The binder covers a mostly helical patch on an EthD domain-containing protein from Pleosporineae. Leucine, alanine and tyrosine side chains lie there among glutamines and charged groups, with nearby loop residues completing the surface. The design is a 76-residue minibinder that lays two helices against this patch.

Target sequence, possibly one domain of the full protein: MTISVIILYTRRADISPAEFRRYIEEVHVPIQKSVMGEYFPLSFSRKYVSRVDSGAGDRLGAPYASRKHGDPASPVVLVGSPDQLGWDMMGEMIFRDELHLQQCYAAINSLKGQQMKDDEENFSETHQLKVVLMSESTAA

Starting binder: SLEGLSRKERERVLRERLRKSIEESMGINRHILDYFEAKAIREGTEKSIADYKRFKALYDGNPPENEAELARLAAL

A model of the two together, with the target as the first chain:
Amino acid sequence: MTISVIILYTRRADISPAEFRRYIEEVHVPIQKSVMGEYFPLSFSRKYVSRVDSGAGDRLGAPYASRKHGDPASPVVLVGSPDQLGWDMMGEMIFRDELHLQQCYAAINSLKGQQMKDDEENFSETHQLKVVLMSESTAA
Amino acid sequence: SLEGLSRKERERVLRERLRKSIEESMGINRHILDYFEAKAIREGTEKSIADYKRFKALYDGNPPENEAELARLAAL
């Protein structure tokens, strides 16, 4: 049975949402692939929070997709407060089994893995990093 | 915090942080190895024994690299 792990990155205040996405996709993910090697997840999907200035909230007719946030790059939050969201990218890593997950974790716990951890400081608030083991998925 | 530190003091703090990080990583990986070993002993299945052997191969490949870096840091 496959295992799902969610990683949540919080964008640094001094980089734009566009630069955050570009850096992760073009710089950080290649480092992750190099560090994890043959133990890279079976899949690693990445989803980025939409921003108010994209017009997405307006197009959806979501009046509670609030602009009350002082940040010009505020997230489009359809229910709840933008300032309570706390993350800007959600990644889902799928592993074959427990061994695969632990091999990947062990590969990260290495000198090369320290390079990956150091690189996270270039785009994220590392003190807010969350990595969460998910229970088995259910479908409607 | 590195604020207010001289260059020499900052370099010392960063070396110590790296040394601690390497040691923590080695400890985490040993804990995982012990887990797979205990599971292989407890369950005794071909899969549990194979899993232990596969993780041990990874584990054995990492310590020489970490030990070399610890030796380099100690020489500074």

All structures and binding outcomes here are computed predictions, not measurements.

At the start, the binder's first helix runs from S21 and I22, beside target Q114 and L111, down to Y35 and K39, which meet target E98. Its second helix returns from target L99, past Q103 and A106, to L111. This is the initial working design, and each mutant is made from and compared with the best design so far.

The first mutant changes L to I at position 58, in the second helix, and comes out behind in the prediction. L58 rests against target Y39, Q103 and A106. Isoleucine keeps Y39 and Q103 but loses A106, and binder N29 also loses its hydrogen bond to the A106 backbone. Isoleucine branches closer to the main chain, which may shift how the helices sit.

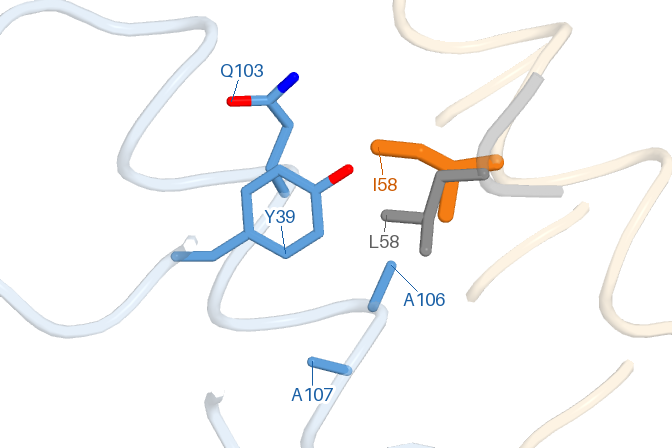
L to I at binder position 58 near target Y39, Q103, A106 and A107, with the old side chain gray, the new one orange and target residues blue. In every panel, a dashed line is a polar contact in that particular model; the text counts only contacts that most of the models share.

With L to F at position 58, the mutant also falls behind in the prediction. The ring reaches target Y39, A106 and A107 but gives up Q103. Since both replacements are hydrophobic, leucine's advantage probably lies in its shape.

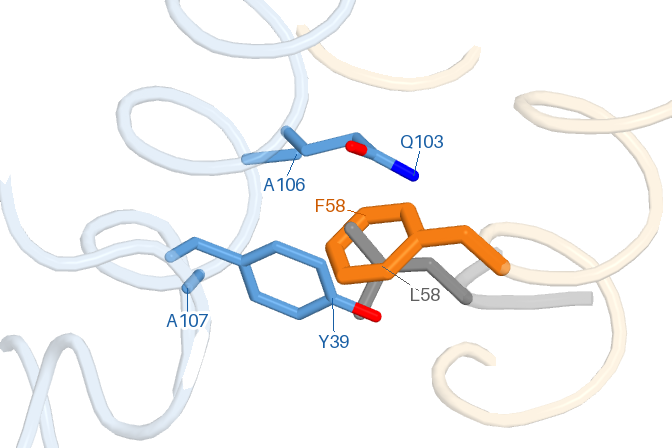
L to F at position 58, with target Y39, Q103, A106 and A107.

Pairing S to N at position 25 with F to V at position 36 puts the mutant far behind in the prediction. Both sit in the first helix, where S25 touches target N109 and F36 covers L99 and Q102. The mutant cannot be placed reliably on the target, so there are no new contacts to read. Valine may be too short to replace the ring, but either mutation could be responsible.

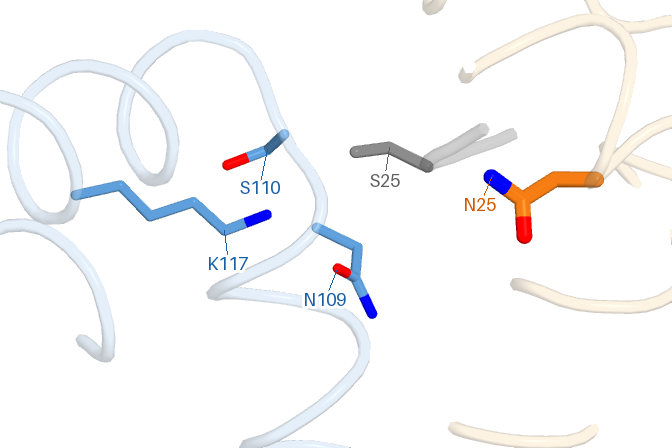
S to N at position 25, overlaid on the working design's pose, with target N109, S110 and K117.

Next come S to V at position 25 and F to I at position 55, and the predicted result is far behind. F55, in the second helix, spans target Q102, Q103 and A106. Isoleucine lacks that broad face, while valine removes a hydroxyl beside target N109. With the binding geometry now uncertain, neither explanation can be singled out.

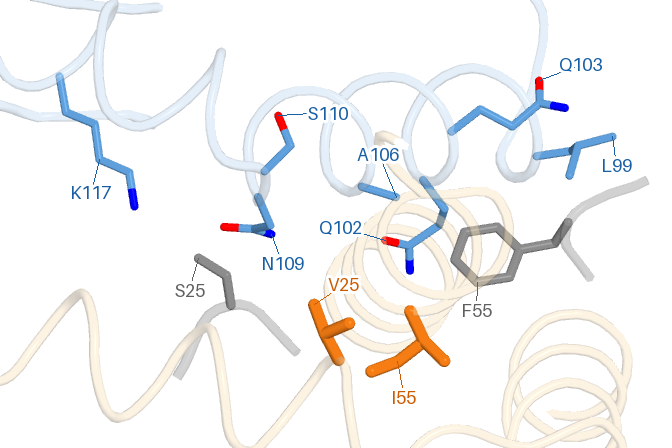
S to V at position 25 and F to I at position 55, overlaid on the working design's pose, with target L99, Q102, Q103, A106, N109, S110 and K117.

A mutant carrying N to F at position 29 and R to L at position 54 lands far behind in the prediction. N29 hydrogen bonds to the target backbone at A106 and N109, which a phenylalanine side chain cannot do, and R54 lies against target L99. No dependable complex emerges to show what the replacements do.

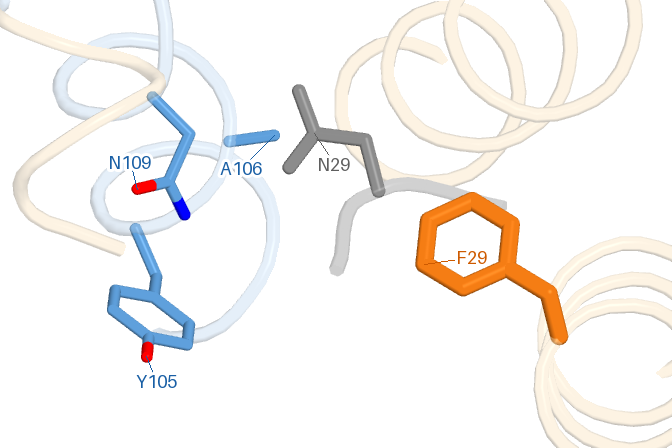
N to F at position 29, overlaid on the working design's pose, with target Y105, A106 and N109.

On its own, R to L at position 54 comes out far behind in the prediction too. Leucine looks like a natural partner for target L99, yet the binder's placement becomes unreliable. Arginine may suit the spot because its long stem can touch L99 while its charged tip stays in water. This mutation alone is enough for a large loss, so the previous mutant says little about position 29.

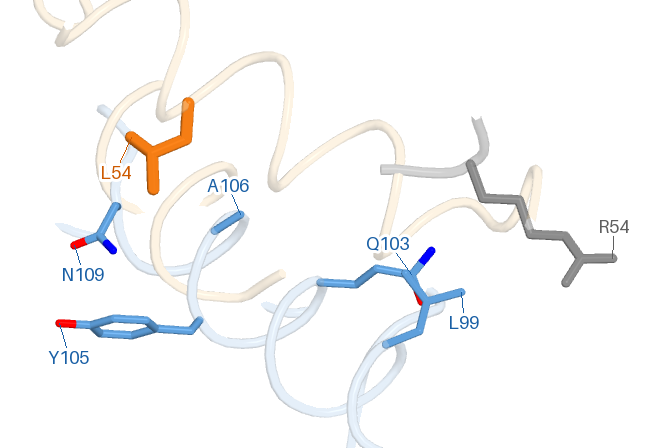
R to L at position 54, overlaid on the working design's pose, with target L99, Q103, Y105, A106 and N109.

The prediction puts K to R at position 39, together with D to Y at position 51, far behind. K39 forms a salt bridge with target E98, and D51 sits against L99. Arginine keeps the positive charge in a different shape, while tyrosine swaps a small acid for a large ring. Either might disturb this end of the interface, and no trustworthy arrangement is found.

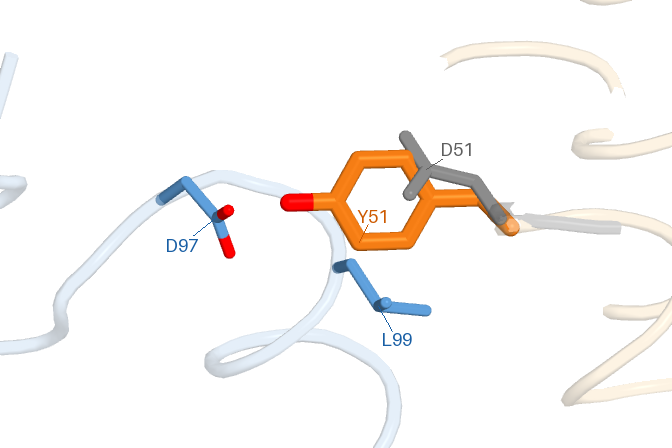
D to Y at position 51, overlaid on the working design's pose, with target D97 and L99.

Combining F to L at position 55 with E to S at position 65 leaves the mutant far behind in the prediction. Both side chains shrink, F55 over target Q102, Q103 and A106, and E65 beside target L111. Lost packing is a plausible cause, though the modelled complex is too uncertain to confirm it.

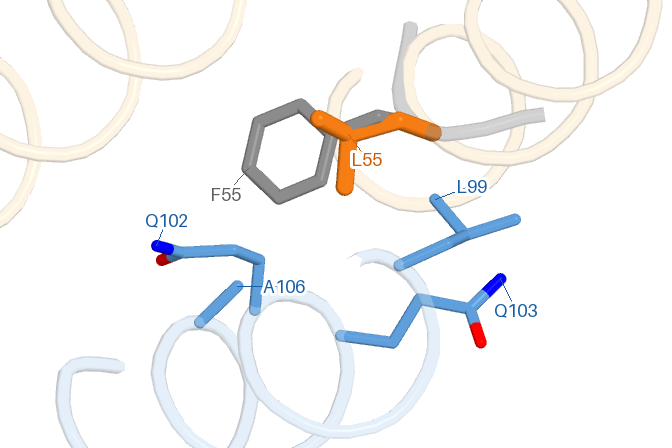
F to L at position 55, with target L99, Q102, Q103 and A106.

With S to D at position 25 and N to Y at position 62, the mutant comes out far ahead in the prediction. D25 keeps the contact with target N109 and adds a hydrogen bond to the S110 backbone and a salt bridge with K117. N62, in the second helix, only grazes target A106, whereas Y62 lies against A106 and S110 and hydrogen bonds to the backbone of A106 and A107. Elsewhere, binder F36 picks up target E98, and binder L58 loses A106.

The acid appears to answer a nearby positive charge, while the ring fills underused space over small target residues. Neither is tested alone, so the gain belongs to the pair. Both are carried into the working design.

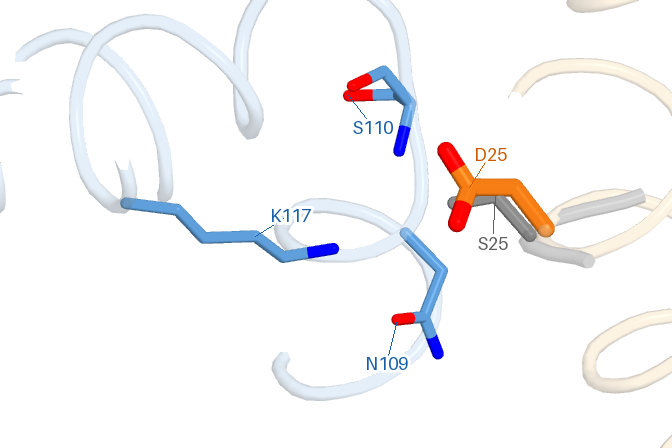
S to D at position 25, with target N109, S110 and K117.

Changing N to Q at position 66 brings the mutant out ahead in the prediction. N66, further along the second helix, just brushes target L111. Glutamine hydrogen bonds to the backbone of target N109, probably because its extra methylene brings the amide within reach. Binder Y62 also gains packing against A107, while F36 loses its contact with E98. Q66 joins D25 and Y62 in the working design.

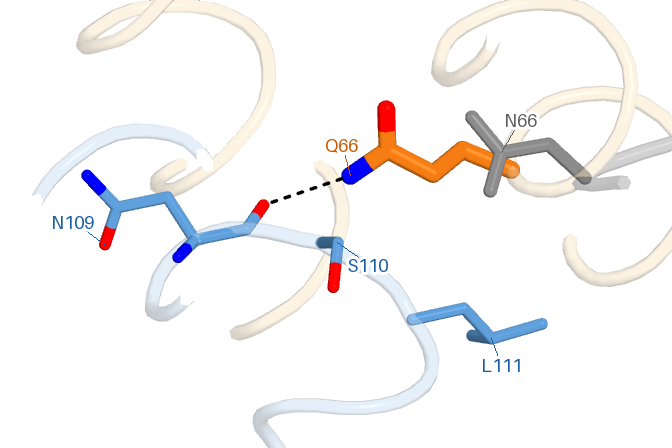
N to Q at position 66, with target N109, S110 and L111.

F to K at position 36 plus F to L at position 55 comes out far behind in the prediction. This removes both rings that flank target Q102, and the binder no longer settles convincingly. Lysine could in principle pair with nearby target E98, but any such benefit evidently fails to offset the combined changes.

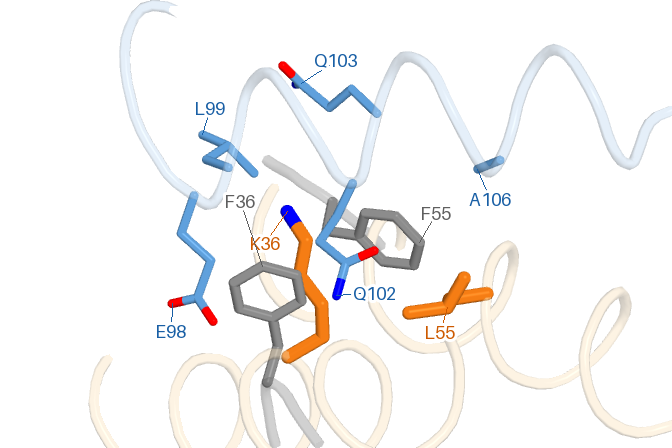
F to K at position 36 and F to L at position 55, overlaid on the working design's pose, with target E98, L99, Q102, Q103 and A106.

The mutant with K to R at position 39 and F to Y at position 55 trails far behind in the prediction. These conservative changes keep the charge facing target E98 and the ring over Q102, Q103 and A106, yet no reliable placement results. The added hydroxyl may lack room, or arginine, now present in two losing pairs, may be the problem.

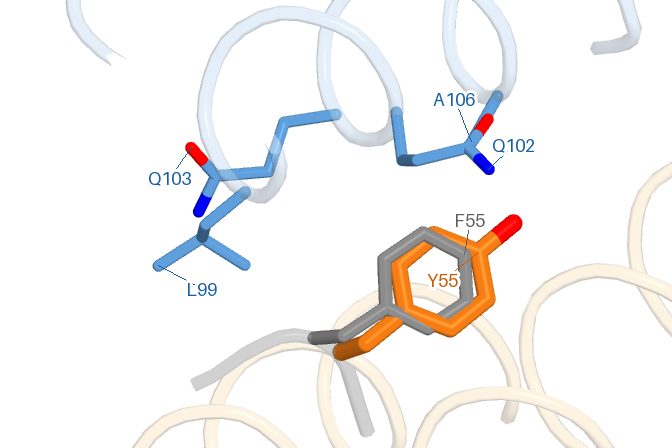
F to Y at position 55, overlaid on the working design's pose, with target L99, Q102, Q103 and A106.

By itself, D to S at position 51 drops the mutant far behind in the prediction, with its position on the target in doubt. D51 merely touches target L99, which does not explain so large a loss. Its charge might help organize the binder's second helix, but that is a guess.

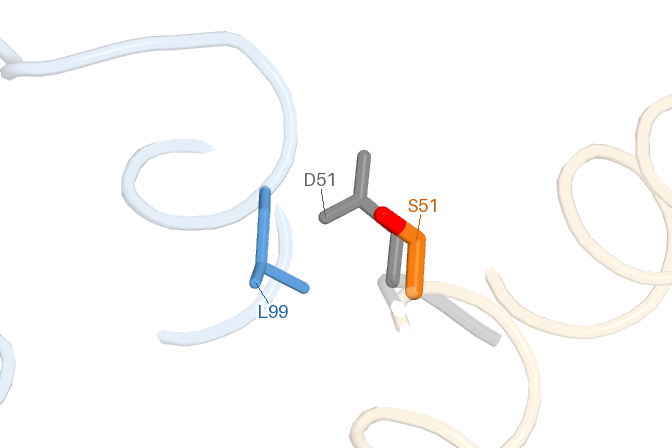
D to S at position 51, overlaid on the working design's pose, with target L99.

For E to M at position 69, the prediction comes out about level. Glutamate and methionine both lie against target L111, suggesting that a long side chain serves here with or without a charge. The working design keeps E69.

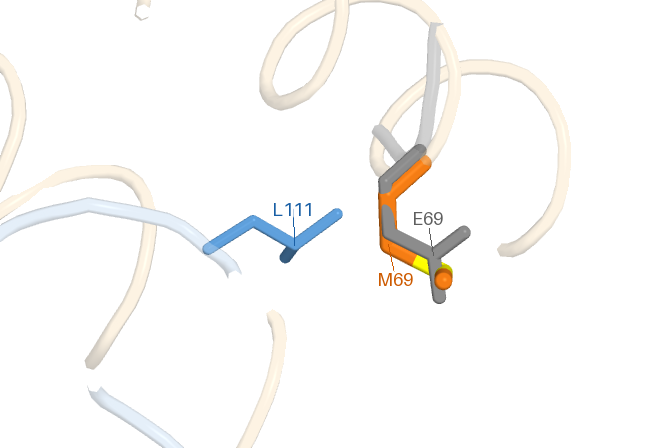
E to M at position 69, with target L111.

Y to L at position 35, made alongside F to W at position 55, ends up far behind in the prediction. Y35, in the first helix, both touches and hydrogen bonds to target E98, and leucine has no hydroxyl to offer. Tryptophan may also crowd the space over target Q102, Q103 and A106. Without a credible complex, the two effects cannot be separated.

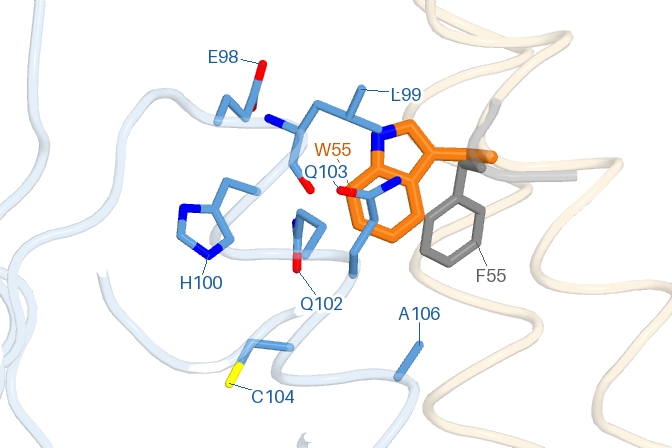
F to W at position 55, overlaid on the working design's pose, with target E98, L99, H100, Q102, Q103, C104 and A106.

A mutant with I to T at position 22 and L to Q at position 58 comes out far behind in the prediction. I22 meets target L111, and L58 now rests on Y39 and Q103. Both replacements are more polar and could weaken that packing, though the resulting fit is too uncertain to inspect.

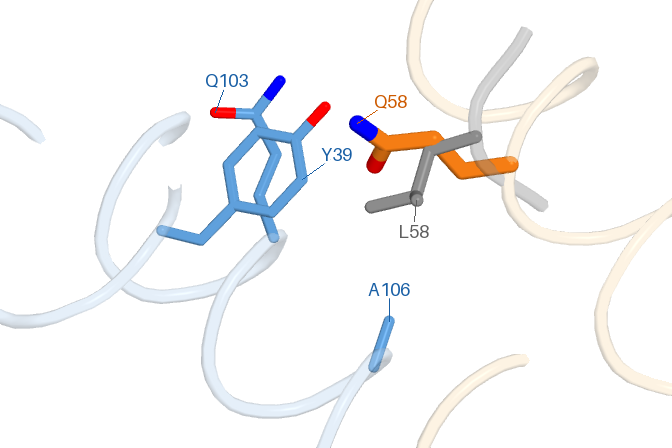
L to Q at position 58, overlaid on the working design's pose, with target Y39, Q103 and A106.

The best design overall carries S to D at position 25, N to Y at position 62 and N to Q at position 66. It is predicted to be far ahead of the start, with a confidently modelled interface.

Final binder: SLEGLSRKERERVLRERLRKSIEEDMGINRHILDYFEAKAIREGTEKSIADYKRFKALYDGYPPEQEAELARLAAL

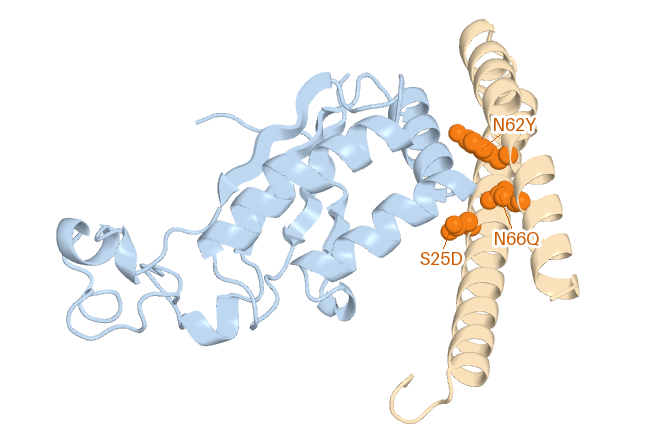
The whole final complex, with the target pale blue, the binder pale orange and the side chains that differ from the start as orange spheres.

For this target, the predictions favor an acid at binder position 25 facing target K117, together with tyrosine at 62 over target A106, A107 and S110. The salt bridge and ring packing persist in the final model, whereas that pair's backbone hydrogen bonds do not. They also favor glutamine at 66, long enough to reach the target's N109 backbone. Binder N29 supplies further hydrogen bonds nearby, while I22, I28 and I32 provide hydrophobic packing along the first helix.

Toward the other end, the predictions favor keeping the binder's leucine at 58, arginine at 54 and aspartate at 51, since every single replacement tried there loses ground. Binder F36 and F55 around target Q102, and Y35 and K39 at target E98, also look worth keeping, although they are only ever changed in pairs of mutations. Position 69 accepts methionine as readily as glutamate. The changes to avoid, on this computed evidence, are shrinking, enlarging or reshaping the side chains around target L99, Q102 and Q103, even when the swap looks conservative.